# An antibody Fv against a DUF433 domain-containing protein

The surface we are looking at belongs to a DUF433 domain-containing protein from Bacteroidota. The antibody covers a stretch of loops mixing polar, charged and aromatic side chains, along with one face of an adjoining helix.

Here is the target: MQTLASYITVNPNIQFGKPVFKGTRVPVESLFWHLEKGISLNSFLEDFPSVAKNQAEAVIEWSAKHFAIPAIIEDETTIG

And here is the starting antibody: VH: EVQLVESGGGLVQPGGSLRLSCAASGFTLGYYDMHWVRQAPGKGLEWVAYIRVPGGSTDYADSVKGRFTISADTSKNTAYLQMNSLRAEDTAVYYCSREDWGGSDSDGFQYWGQGTLVTVSS VL: DIQMTQSPSSLSASVGDRVTITCRASQAIEDDLAWYQQKPGKAPKLLIYAADNLASGVPSRFSGSGSGTDFTLTISSLQPEDFATYYCQSGYYPYTFGQGTKVEIK

All structures and binding effects here come from computer prediction, with no laboratory test behind them. Numbering runs sequentially along each chain. Antibody residues are labelled heavy or light, and the rest are the target's.

At the outset, heavy His35, heavy Trp47, heavy Tyr50, light Tyr93 and light Tyr95 gather around the target's Phe16. Heavy Glu99 and light Asp32 form salt bridges with Arg25, and heavy Arg52 forms another with Glu29. Each mutant is built on the running best and compared with it.

1. We begin with arginine in place of heavy Tyr32 in CDR-H1 and tyrosine in place of heavy Pro54 in CDR-H2. The predicted effect is positive, and this becomes the running best. The arginine reaches Phe48, where the old tyrosine had no steady partner. The new tyrosine keeps proline's contact with Trp33 and extends to Lys37. Longer reach may explain the gain, though we cannot divide the credit.

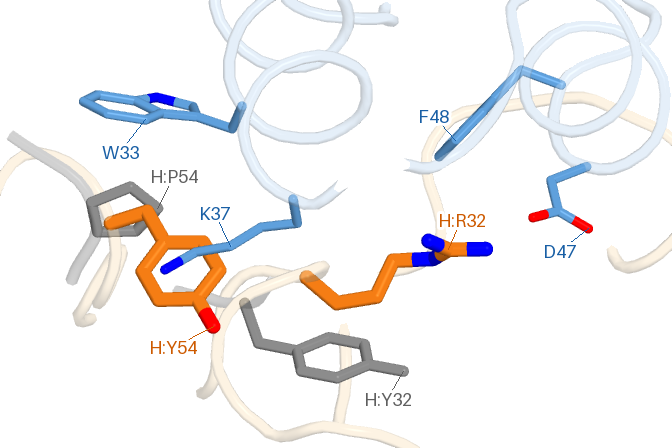
Heavy Arg32 and Tyr54 near the target's Trp33, Lys37, Asp47 and Phe48, with old side chains gray, new ones orange and target residues blue. The close-ups each come from a single predicted structure, whose polar contacts are dashed; the text counts only contacts that most of the models share.

2. Next comes isoleucine in place of heavy Arg32, with asparagine in place of heavy Gly102 in CDR-H3. The modelled interaction gets much weaker. Arginine lay against Phe48 and glycine grazed Ser50, but now no reliable binding arrangement emerges. Shorter reach or a less flexible loop could be responsible.

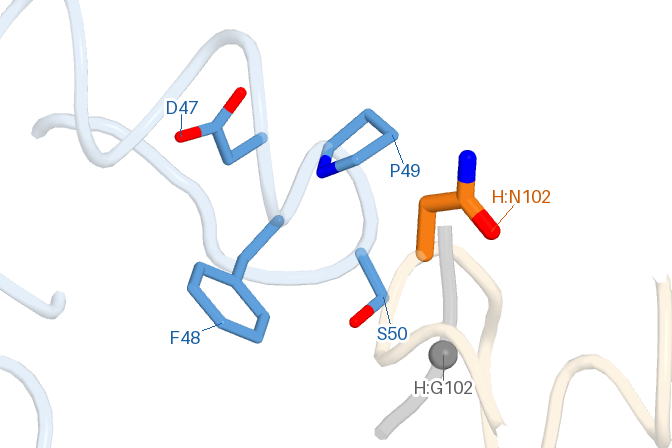
Asparagine in place of heavy Gly102, with the target's Asp47, Phe48, Pro49 and Ser50.

3. This mutant has methionine in place of heavy Trp101 in CDR-H3 and leucine in place of light Tyr92 in CDR-L3. It comes out far behind in the prediction. The tryptophan hydrogen-bonded to Gln15 and covered Val26, Pro27 and Phe48, while the tyrosine met Asn13 and Ile14. With both rings gone, the antibody cannot be placed with confidence, perhaps because too much flat packing surface is lost.

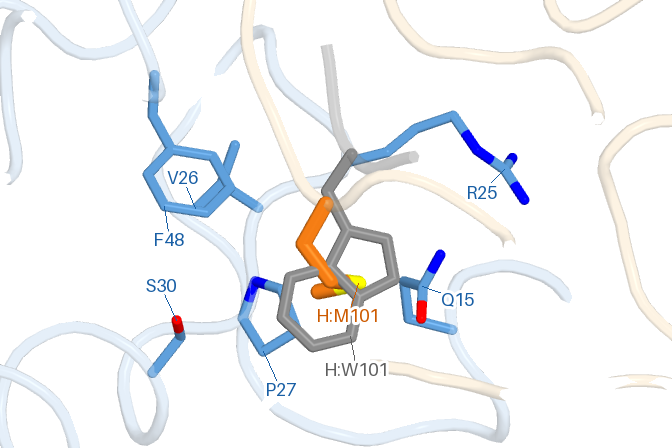
Methionine in place of heavy Trp101, laid onto the earlier pose near the target's Gln15, Val26, Pro27 and Phe48.

4. Now take arginine in place of light Tyr95 in CDR-L3. This is predicted to destabilize the complex severely. Tyrosine did double duty, resting against Phe16 and hydrogen-bonding to Arg25. The mutant's position is uncertain, but removing the ring and bringing positive charge near Arg25 are both plausible costs.

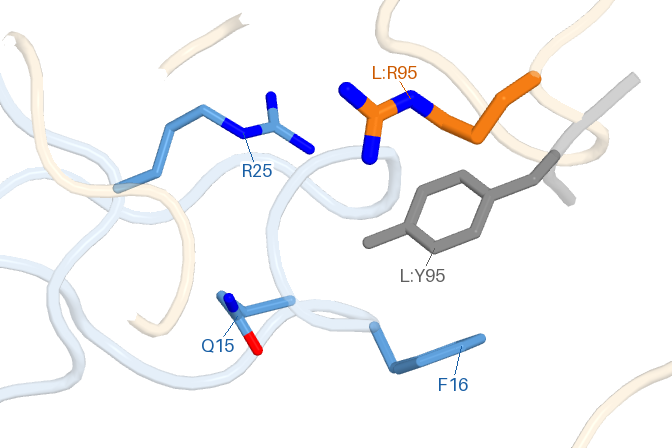
Arginine in place of light Tyr95, with the target's Gln15, Phe16 and Arg25.

5. In CDR-H2 we have phenylalanine in place of heavy Tyr54 and leucine in place of heavy Ser57. The predicted effect is strongly negative. Tyrosine touched Trp33 and Lys37, and serine hydrogen-bonded to Lys18. Leucine cannot offer that bond and adds bulk, but without a trustworthy pose we cannot assign blame.

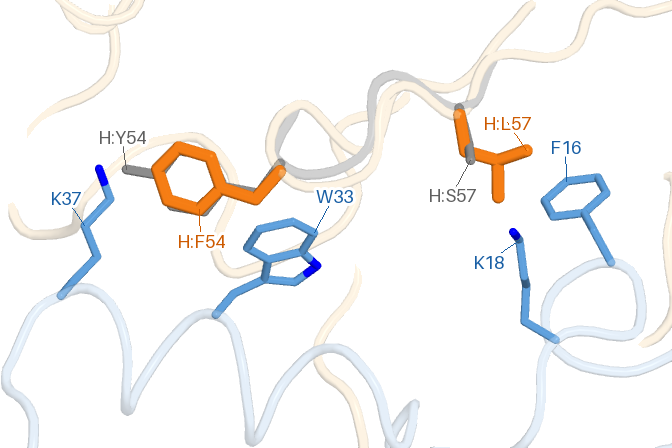
Heavy Phe54 and Leu57 with the target's Phe16, Lys18, Trp33 and Lys37.

6. Consider phenylalanine in place of heavy Tyr31 in CDR-H1. The modelled interaction gets stronger, giving a new running best. Tyrosine touched His34 and Lys37, and phenylalanine adds Trp33 and Ile39. Shedding the hydroxyl seems to let the ring settle into this largely nonpolar patch along the helix.

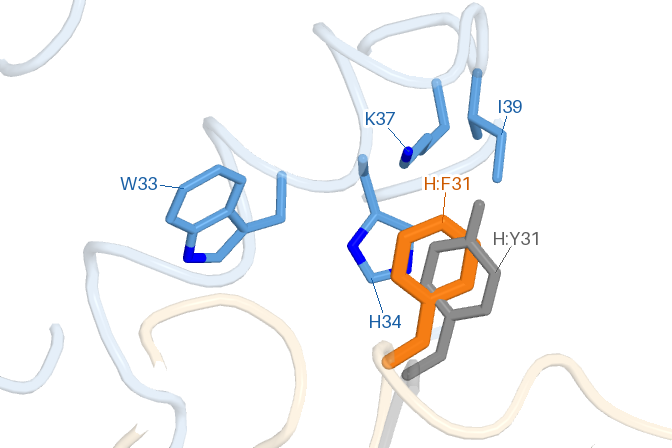
Phenylalanine in place of heavy Tyr31, with the target's Trp33, His34, Lys37 and Ile39.

7. Here we have valine in place of heavy Gly103 in CDR-H3. The mutant falls far behind in the prediction. Glycine only brushed Asp47, Phe48 and Pro49. Valine leans on Phe48, but heavy His35 loses Phe16 and heavy Arg52 loses its packing against Glu29. A side chain here may shift the whole fit.

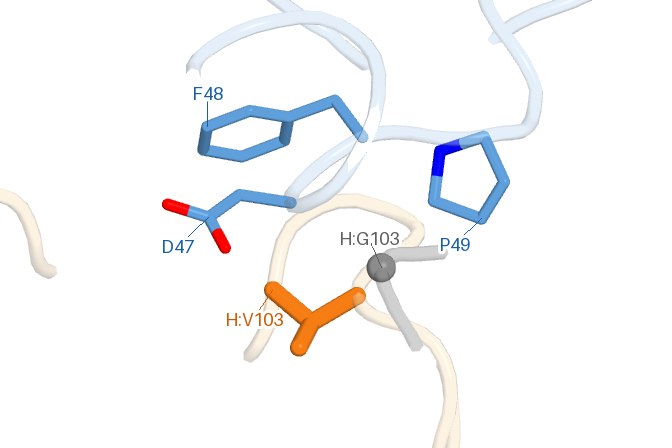
Valine in place of heavy Gly103, with the target's Asp47, Phe48 and Pro49.

8. Valine in place of heavy Gly103 returns, joined by serine in place of heavy Asp105 in the same loop. The predicted effect is negative. Valine now meets Ser50, and the serine makes a backbone-mediated hydrogen bond with Arg25, where aspartate had no steady contact. The loss is smaller than with valine alone, so serine appears to offset part of it.

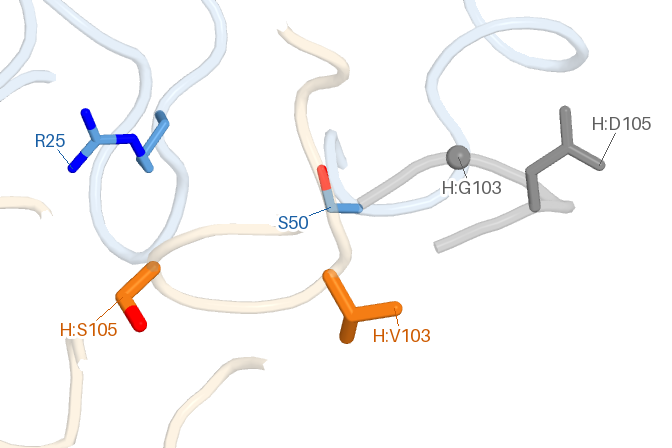
Heavy Val103 and Ser105 near the target's Arg25 and Ser50, with the old binder laid onto the new pose.

9. This time serine in place of heavy Asp105 accompanies glutamate in place of heavy Ser104. The prediction is essentially unchanged, and the running best stays. The backbone hydrogen bond between heavy Ser104 and Asp47 disappears, and neither new residue finds a lasting partner. That bond seems dispensable.

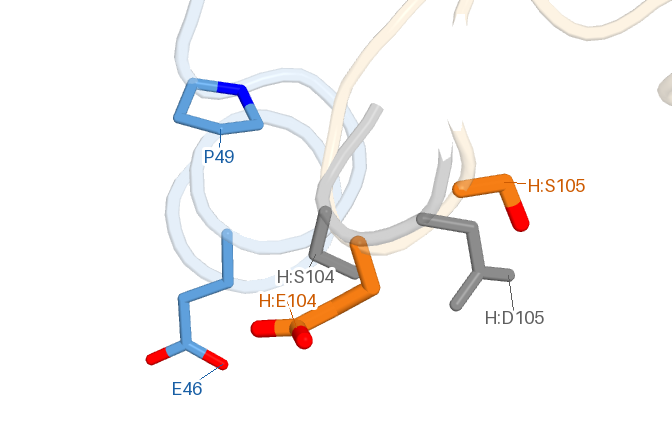
Heavy Glu104 and Ser105 with the target's Glu46 and Pro49.

10. We turn to methionine in place of heavy Tyr54 and threonine in place of light Tyr93 in CDR-L3. The pair is predicted to stabilize the complex and becomes the running best. Methionine still touches Trp33, but gives up Lys37 and a backbone hydrogen bond to Trp33. Threonine keeps tyrosine's Phe16 contact and main-chain bond to Asn13, and adds hydrogen bonds to the backbone of Pro12, Asn13 and Phe16. A short hydroxyl-bearing side chain plausibly suits this loop, although neither swap is tested alone.

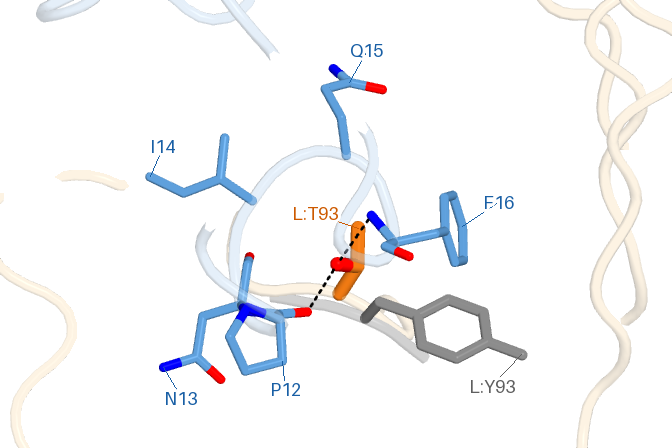
Threonine in place of light Tyr93, with the target's loop from Pro12 to Phe16.

11. Next is alanine in place of heavy Asp33 in CDR-H1. The modelled interaction weakens sharply. Aspartate only skimmed Gln15, and alanine has no steady contact, so the contacts do not explain a loss this large.

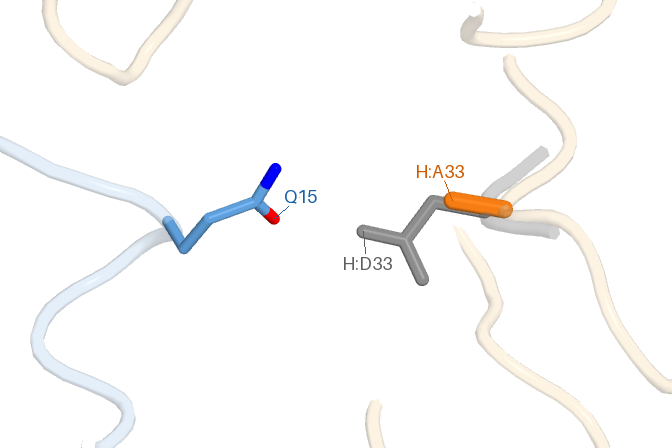
Alanine in place of heavy Asp33, with the target's Gln15.

12. This mutant combines leucine in place of heavy Tyr50 in CDR-H2 with lysine in place of light Pro94 in CDR-L3. The predicted effect is heavily negative. Both new side chains touch Phe16, which tyrosine pressed against and proline hardly reached. Yet heavy His35 loses Phe16, and heavy Glu99 loses its hydrogen bond to Gln15. The pocket's shape probably matters more than contact alone.

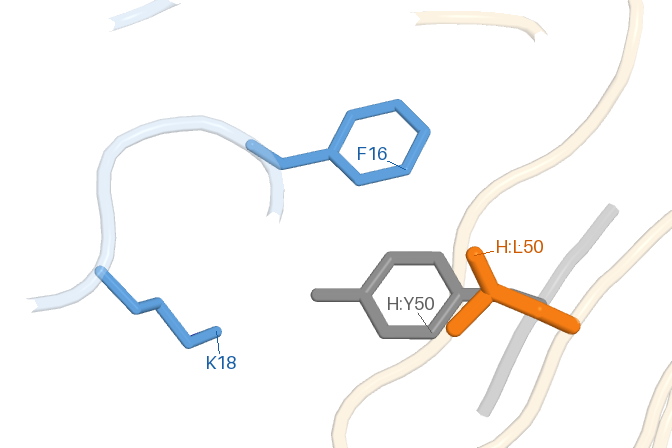
Leucine in place of heavy Tyr50, with the target's Phe16 and Lys18.

13. Now we have leucine in place of heavy Gly103 and phenylalanine in place of light Pro94. This comes out behind in the prediction. Leucine only grazes Asp47 and Pro49, where glycine had no steady contact. Phenylalanine engages Phe16 more than proline did, but heavy His35 again loses it, which may reflect crowding.

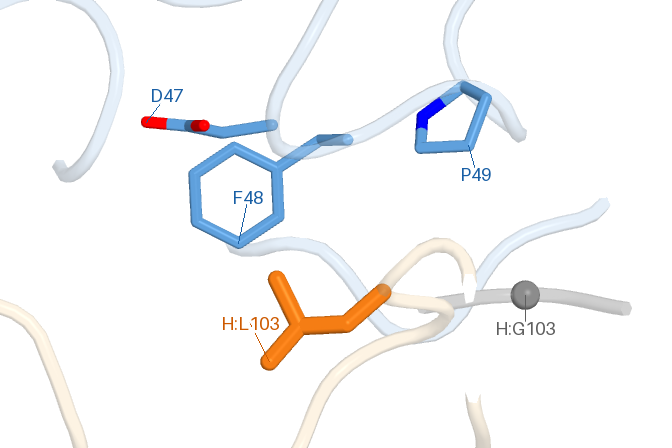
Leucine in place of heavy Gly103 near the target's Asp47, Phe48 and Pro49, with the old binder laid onto the new pose.

14. Take serine in place of heavy Asp107 in CDR-H3 and methionine in place of light Tyr92. The predicted effect is neutral, so neither is kept. Methionine preserves tyrosine's contact with Asn13, suggesting that a ring is optional there. Aspartate's faint contact with Arg25 goes, as does heavy Glu99's salt bridge, though light Asp32 keeps its own.

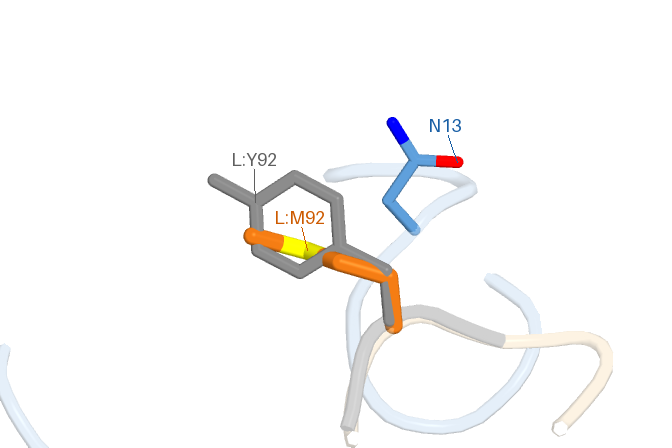
Methionine in place of light Tyr92, with the target's Asn13.

15. Here are lysine in place of heavy Tyr50 and glycine in place of heavy Ser57. They are predicted to destabilize the complex greatly. Lysine keeps tyrosine's Phe16 contact and hydrogen-bonds to Gln15, while glycine drops serine's marginal contacts with Lys18 and Glu29. New salt bridges form elsewhere, but heavy His35 loses Phe16 and light Tyr95 loses its bond to Arg25. Again, a disturbed pocket may be the cause.

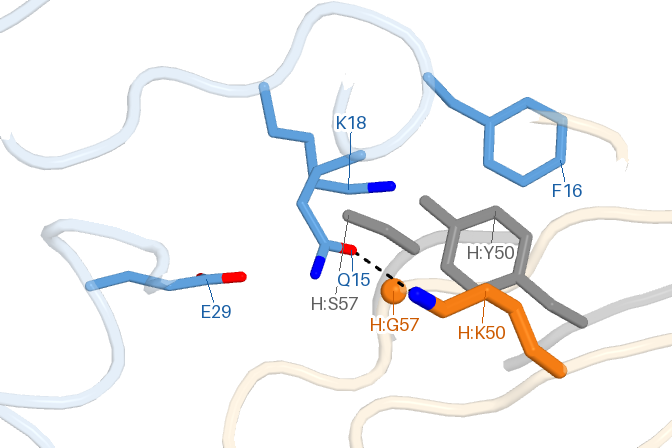
Heavy Lys50 and Gly57 with the target's Gln15, Phe16, Lys18 and Glu29.

16. In CDR-H2 we have serine in place of heavy Arg52 and tryptophan in place of heavy Met54. The mutant comes out level in the prediction and is not kept. Arginine's salt bridge to Glu29 becomes a hydrogen bond, and its contacts with Gln15 and Pro27 vanish. Tryptophan keeps Trp33 and adds Lys37, so gains and losses may cancel.

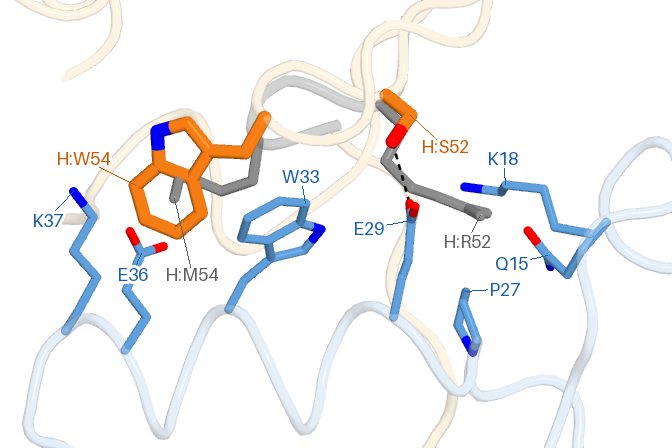
Heavy Ser52 and Trp54 with the target's Gln15, Pro27, Glu29, Trp33 and Lys37.

The overall best is therefore mutant 10, carrying heavy Phe31, heavy Arg32, heavy Met54 and light Thr93. It comes out far ahead of the start in the prediction, with a confidently modelled interface.

Its sequence is: VH: EVQLVESGGGLVQPGGSLRLSCAASGFTLGFRDMHWVRQAPGKGLEWVAYIRVMGGSTDYADSVKGRFTISADTSKNTAYLQMNSLRAEDTAVYYCSREDWGGSDSDGFQYWGQGTLVTVSS VL: DIQMTQSPSSLSASVGDRVTITCRASQAIEDDLAWYQQKPGKAPKLLIYAADNLASGVPSRFSGSGSGTDFTLTISSLQPEDFATYYCQSGYTPYTFGQGTKVEIK

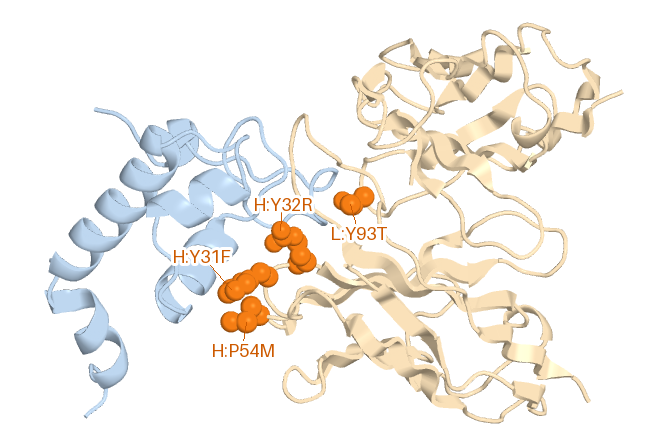
The final complex, with the target pale blue, the binder pale orange and side chains that differ from the start as orange spheres.

So what does this target want? The predictions favor an intact, largely aromatic pocket for Phe16, built from heavy His35, heavy Trp47, heavy Tyr50 and light Tyr95, with acidic partners for Arg25 nearby. Along the helix they favor a nonpolar ring at heavy 31 and a sizeable side chain against Trp33 at heavy 54. With less certainty, since these changes came in pairs, they favor a long side chain reaching Phe48 at heavy 32, tryptophan at heavy 101, and a small hydrogen-bonding residue at light 93.

They disfavor bulk at heavy Gly103, alanine at heavy Asp33, and positive charge at light 95. Mutants that replace heavy Tyr50 or light Pro94 also fall behind, suggesting that new contacts are worth little if they unsettle the pocket around Phe16.